# Interface mutations in a minibinder against an Achromobacter antidote protein

The starting design was a 66-residue minibinder that laid its β-strands and N-terminal loop against an addiction module antidote protein from an unclassified Achromobacter.

Target sequence: MFGQSPDEYMSERYRSQPSQALAAINTHIASGDLASALEILRQLAMARGGMQIVAERAKLNSTQIYRMLSRKGNPTLSGLTAILQALDLGISIHALPAATPDAATRQPEDPPIT

Starting binder sequence: MQEPIKVLEYRGFRIEVFVDKDGKLFGVAEREDGTVILLPADVDDPEEGLPEFLKAMKRAVDKFLQ

Computed backbone of the complex, before any changes:
Amino acid sequence: MFGQSPDEYMSERYRSQPSQALAAINTHIASGDLASALEILRQLAMARGGMQIVAERAKLNSTQIYRMLSRKGNPTLSGLTAILQALDLGISIHALPAATPDAATRQPEDPPIT
Amino acid sequence: MQEPIKVLEYRGFRIEVFVDKDGKLFGVAEREDGTVILLPADVDDPEEGLPEFLKAMKRAVDKFLQ
């Protein structure tokens, strides 16, 4: 069992338990750590058919996908979405857990009118 | 999956250290919320470098937590 590279080790682990990759990606995005999220996304792509297959599905060449999923990458949102869709994944938007510390009652803010 | 050569707990992270096929160290620090820190070694002698590599893993955890 010795002798896997770091990427091979993480890729094999995410192949067996992809929910760990999803949780890690979401956690790093939420903390503002895009570099780690992209690294994990690369490792998940390696687990799910390999970087060339994912690039083909996303309509990217190999140079593009390796650059986009590096720790120094900054993919456009459309590029990131294409890669995610090639992996059968999507983005969802949710409210962050509250910075509403003192709401004895959570009130709707509007409506308004008056 | 390969076995780590070292395991320790540090500030809520489980740190595992492995040796790759080239004899270089890498480490994975992981927390229950999904946080994963991966650090490859850059020392020429990984067997003698383990104590300093563990310090580097702890610094990476400290930097994340600051």

Binder Phe18, Phe26, Val28 and Leu38 covered a largely nonpolar patch formed by target Pro6, Tyr9 and Met10, and binder Met1 and Gln2 also rested on Tyr9. Binder Glu30 formed a salt bridge with target Arg13, while backbone hydrogen bonds linked binder Lys21, Asp33 and Val36 to target Gly3, Thr27 and His28, respectively. All structures and outcomes were computed, and none was tested experimentally.

## Asp20 to Tyr

Changing binder Asp20 to Tyr was expected to reduce affinity. The ring packed against target Gln4, Ser5 and Pro6, which the aspartate had only brushed. However, binder Gln2 lost its packing with target Tyr9, and binder Lys21 its bond to target Gly3, suggesting that the added bulk displaced its neighbours.

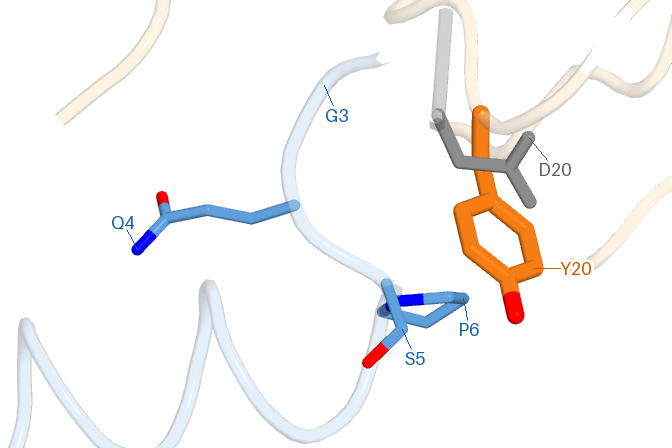
Asp20 to Tyr beside target Gly3 through Pro6, with the old side chain gray, the new one orange and target residues blue. Dashes in these pictures mark polar contacts in a single prediction; the text goes by what most predictions agree on, which may be fewer bonds.

## Met1 to Asn, Gln2 to Pro and Asp44 to Ala

Together, these mutations were expected to reduce affinity sharply, and no reliable binding arrangement emerged. Binder Met1 had lain against target Tyr9, Glu12 and Arg13, and binder Gln2 had bonded to the target backbone, whereas Asp44 had no steady contact. Disruption of the binder's N-terminus was a plausible but unisolated cause.

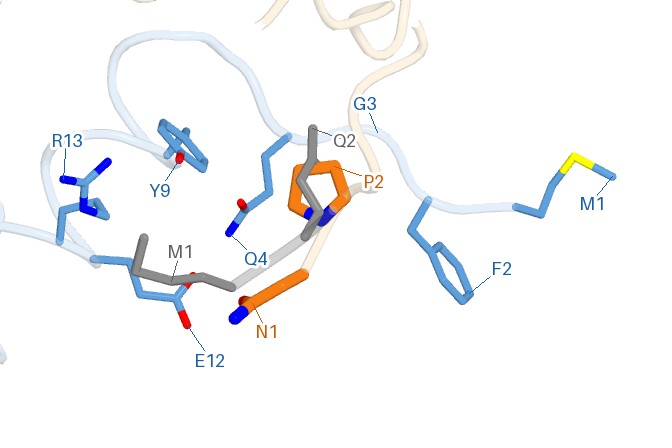
Gln2 to Pro and Met1 to Asn near target Phe2, Gln4, Tyr9, Glu12 and Arg13.

## Phe18 to Tyr

Lower affinity was predicted for binder Phe18 to Tyr. The ring still packed against target Tyr9 and added a hydrogen bond to it, so the contacts did not explain the decline.

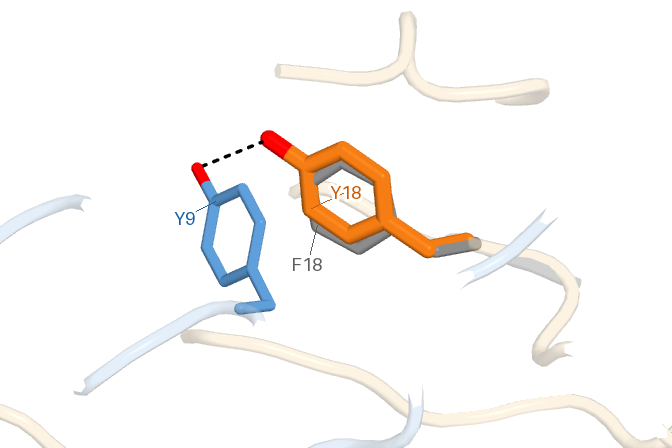
Phe18 to Tyr beside target Tyr9.

## Gln2 to Asn

Shortening binder Gln2 to Asn was expected to reduce affinity. Glutamine had packed against target Phe2 and Tyr9 and bonded to the backbone of Gly3 and Gln4. Asparagine merely grazed the latter pair, probably because it lacked the reach.

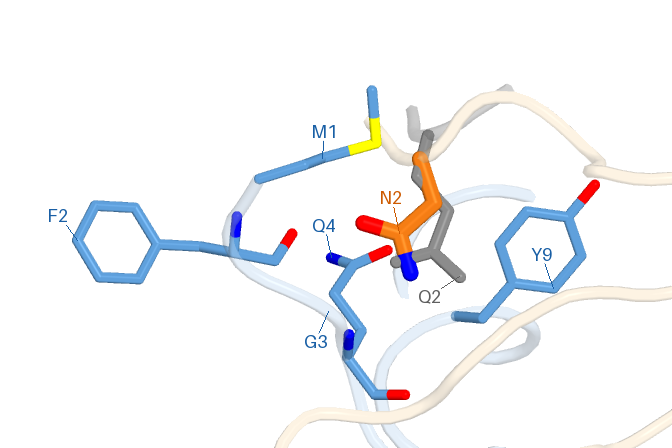
Gln2 to Asn with target Phe2, Gly3, Gln4 and Tyr9.

## Val28 to Leu

Lengthening binder Val28 to Leu was expected to enhance affinity, and this mutant replaced the starting design as the current lead. Valine had contacted target Tyr9 and Met10, while leucine packed against Met10 alone. The longer aliphatic chain may have fitted that flexible, nonpolar residue more snugly.

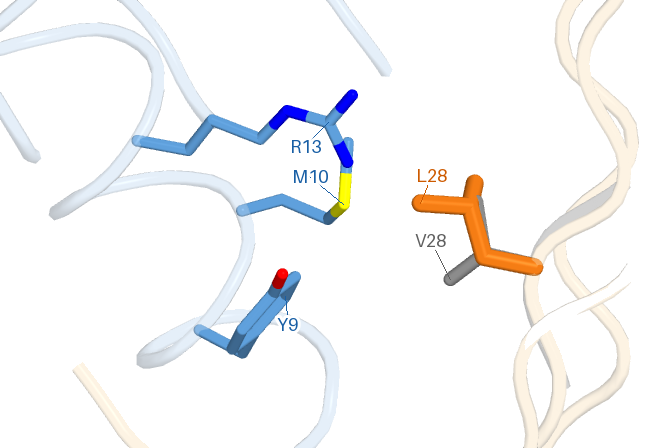
Val28 to Leu with target Tyr9, Met10 and Arg13.

## Asp33 to Phe

Relative to the current lead, binder Asp33 to Phe was expected to reduce affinity. The backbone hydrogen bond to target Thr27 gave way to a glancing contact with Ala23. The ring apparently found no packing to repay that loss.

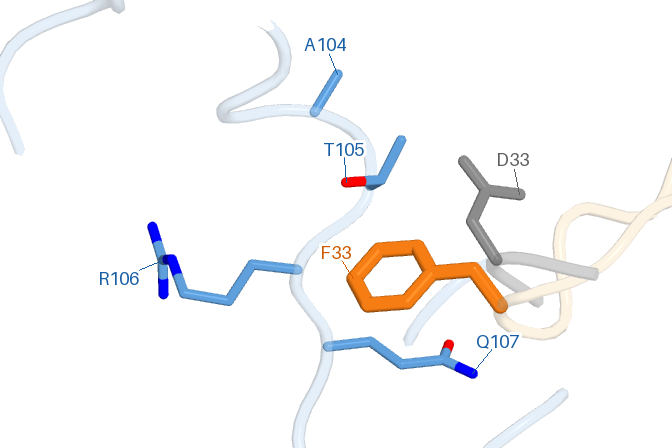
Asp33 to Phe, with the old binder laid onto the new pose and target Ala104 through Gln107 drawn.

## Asp20 to Ser, Glu30 to Ser and Val36 to Tyr

A large reduction in affinity was expected for this mutant, which could not be placed confidently on the target. It removed the charge that paired with target Arg13 and put a bulky ring where the binder had bonded to target His28. Either might have mattered, but the three mutations were not separated.

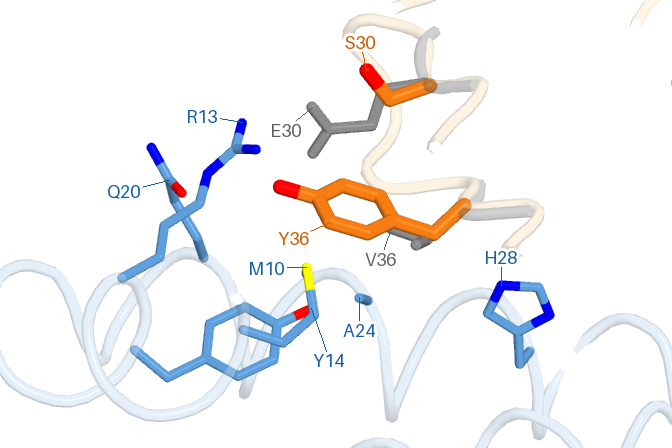
Val36 to Tyr and Glu30 to Ser, laid onto the earlier pose, with target Met10, Arg13, Tyr14 and His28.

## Glu3 to Pro, Thr35 to Ala and Val36 to Thr

This combination was expected to enhance affinity and became the current lead. As before, binder position 3 had no steady contact, position 35 skimmed target Thr27 and His28, and position 36 made a backbone bond to His28. The contacts left the gain unexplained, and no single mutation could be credited.

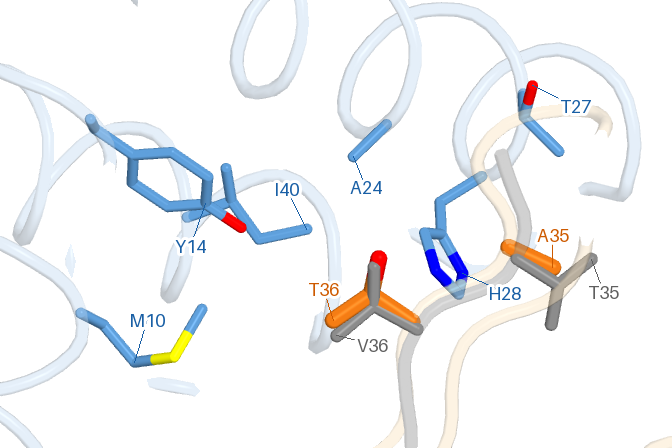
Val36 to Thr and Thr35 to Ala near target Met10, Ala24, Thr27 and His28.

## Lys21 to Ala, Phe26 to Tyr and Phe64 to Leu

Predicted affinity fell steeply with these mutations, leaving no dependable model of the complex. In the current lead, binder Lys21 had paired with target Glu8, binder Phe26 had covered target Ser5, Pro6 and Tyr9, and binder Phe64 had met target His28. Charge, polarity and aromatic packing all changed at once, so the cause remained unresolved.

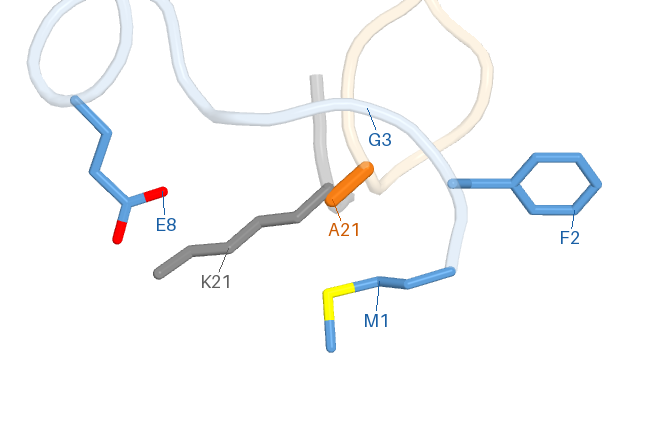
Lys21 to Ala with target Met1, Phe2, Gly3 and Glu8.

## Val17 to Ala, Lys21 to Ser and Glu30 to Thr

Enhanced affinity was expected from these mutations, and all three were carried forward. Binder position 21 exchanged its salt bridge with target Glu8 for a bond between its backbone and that of target Gly3. Binder Thr30 scarcely reached target Arg13, which now packed against binder Leu28, while position 17 still had no steady contact. The two lost salt bridges thus appeared dispensable in this combination.

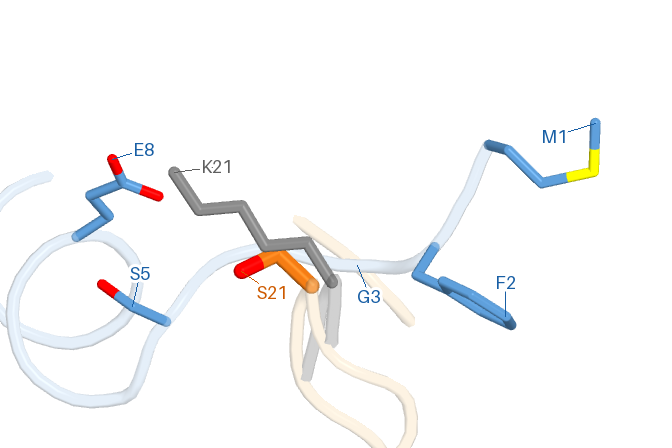
Lys21 to Ser with target Phe2, Gly3, Ser5 and Glu8.

## Thr36 to Leu

Binder Thr36 to Leu was expected to reduce affinity greatly. It kept the backbone bond to target His28 and added packing against Met10 and Ala24. Elsewhere, binder Glu16 lost a salt bridge with target Arg13, and binder Leu38 lost its packing with target Pro6. The larger side chain may have levered the sheet out of position.

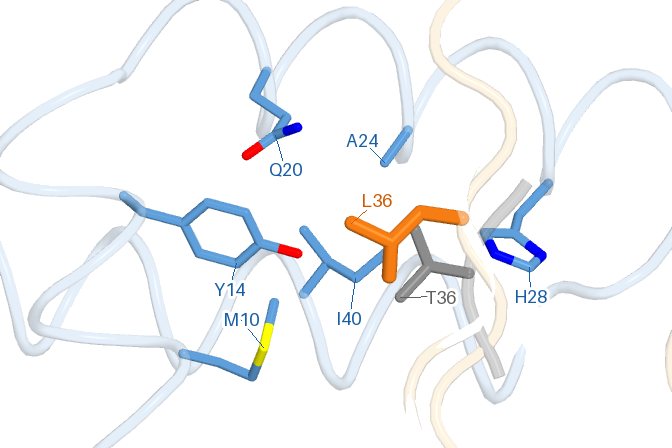
Thr36 to Leu among target Met10, Tyr14, Ala24 and His28.

## Leu28 to Phe

A severe loss of affinity was predicted for binder Leu28 to Phe, with no trustworthy placement on the target. Leucine had nestled against target Met10 and Arg13. Given its earlier advantage over valine, the site seemed to suit a longer aliphatic chain but not a broad, rigid ring.

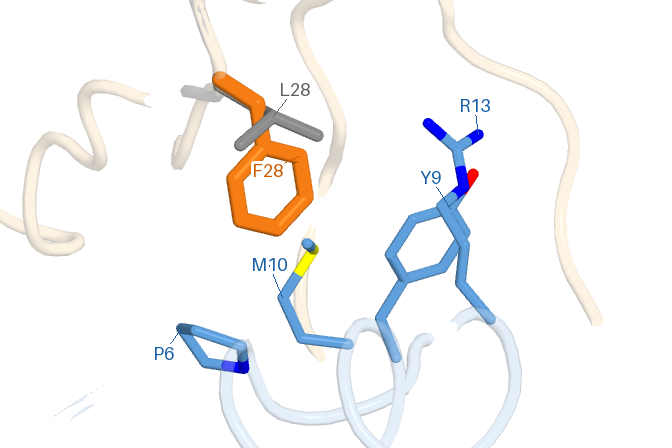
Leu28 to Phe with target Pro6, Tyr9, Met10 and Arg13.

## Leu28 to Phe, Ala35 to Gln and Leu38 to Asn

This mutant was also expected to reduce affinity greatly, and its position was uncertain. Binder Asn38 put a polar amide where leucine had covered target Pro6 and Met10, whereas Ala35 had made only marginal contact. Since Phe28 alone had been similarly damaging, the other mutations could not be judged.

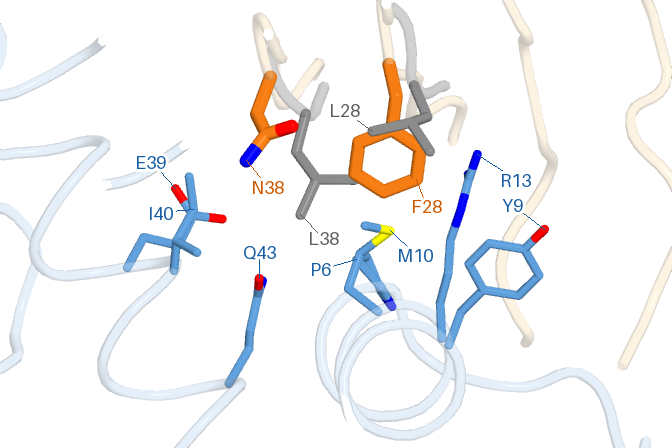
Leu28 to Phe and Leu38 to Asn near target Pro6, Met10, Arg13 and Ile40.

## Phe18 to Val, Phe26 to Lys and Gly34 to Asn

Expected affinity was far lower after these mutations, and no convincing complex was obtained. Both binder rings against target Tyr9 were removed, with a charge replacing the one that also covered target Pro6. This probably undermined the nonpolar patch, although replacing binder Gly34, which skimmed target Ala23, Ala24, Thr27 and His28, could have contributed.

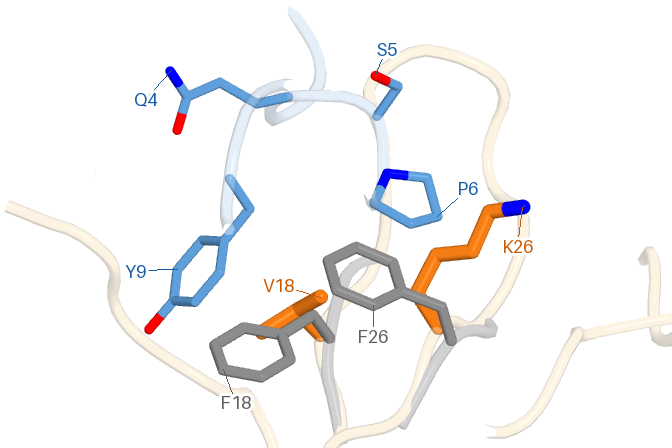
Phe26 to Lys and Phe18 to Val, laid onto the earlier pose, with target Gln4, Ser5, Pro6 and Tyr9.

## Asp20 to Asn

Changing binder Asp20 to Asn was expected to reduce affinity sharply. Both residues only brushed target Gly3 through Ser5, although aspartate also grazed Phe2 and Pro6. Such faint contacts did not explain so large an effect. As tyrosine had also fared worse here, the negative charge may have mattered.

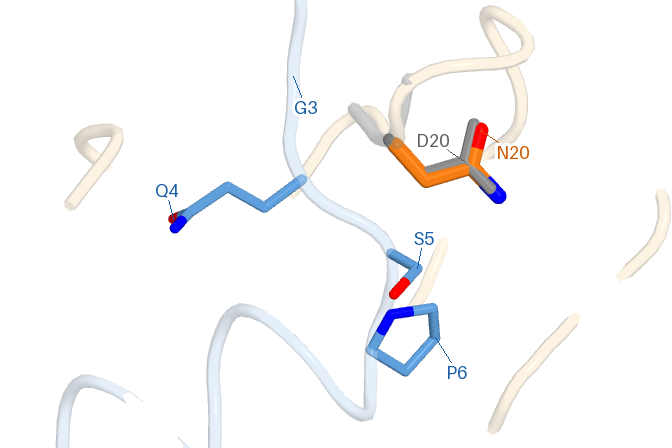
Asp20 to Asn beside target Gly3 through Pro6.

## Asp20 to Asn, Ser21 to Met and Asp22 to Phe

For this mutant, predicted affinity dropped far below that of the current lead, and no binding mode was well defined. Binder Ser21 had bonded to target Gly3, and binder Asp22 had lightly touched target Phe2. Asn20 was already costly alone, so the effect of its bulkier neighbours remained unknown.

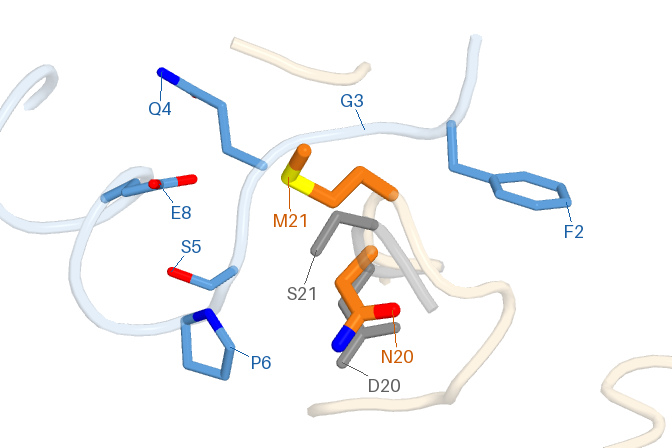
Asp20 to Asn and Ser21 to Met, laid onto the earlier pose, with target Phe2 through Pro6 and Glu8.

## Met1 to Asn, Leu28 to Val and Thr36 to Val

These mutations were expected to reduce affinity by a wide margin. Binder Asn1 gained hydrogen bonds to target Gln4 and the Tyr9 backbone, and binder Val36 kept the bond to target His28. Neither binder position 1 nor 28 still packed against target Arg13, a possible reason for the decline.

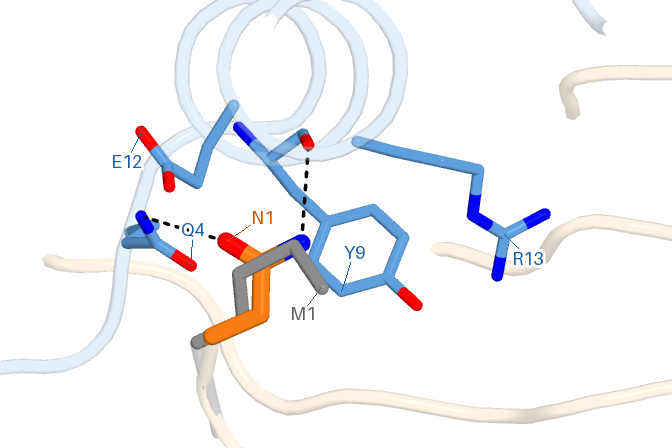
Met1 to Asn with target Gln4, Tyr9, Glu12 and Arg13.

## The resulting design and the target's preferences

The best design carried Glu3 to Pro, Val17 to Ala, Lys21 to Ser, Val28 to Leu, Glu30 to Thr, Thr35 to Ala and Val36 to Thr. Its interface was modelled confidently, and its expected affinity was far above that of the starting design.

Final binder sequence: MQPPIKVLEYRGFRIEAFVDSDGKLFGLATREDGATILLPADVDDPEEGLPEFLKAMKRAVDKFLQ

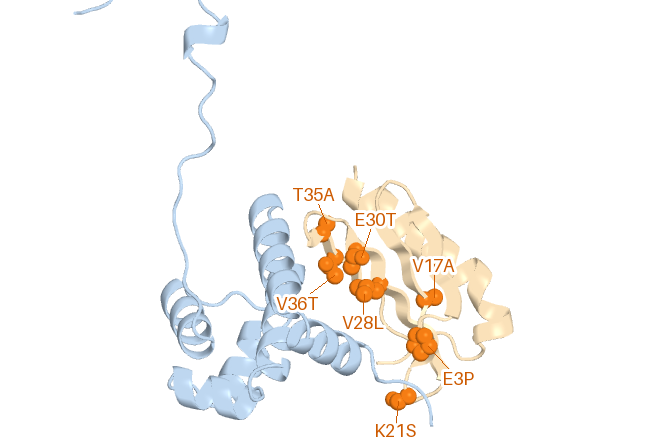
The final complex, with the target pale blue, the binder pale orange and side chains that differ from the start as orange spheres.

The predictions favored a nonpolar binder face over target Pro6, Tyr9 and Met10, with phenylalanines at binder positions 18 and 26 and leucines at 28 and 38. Positions 26 and 38 were changed only in combinations, so their requirements were less certain. Target Arg13 was met by packing from binder Met1 and Leu28 and by the charge of binder Glu16.

At the edges, the models preferred the long amide of binder Gln2 and aspartates at 20 and 33, with backbone bonds from the small Ser21 and Thr36 and from Asp33. They disfavored aromatic rings at binder positions 20, 28 and 33, asparagine at 2 and 20, a ring hydroxyl at 18 and leucine at 36. Overall, they favored a close fit that preserved neighbouring contacts over added bulk that cost them.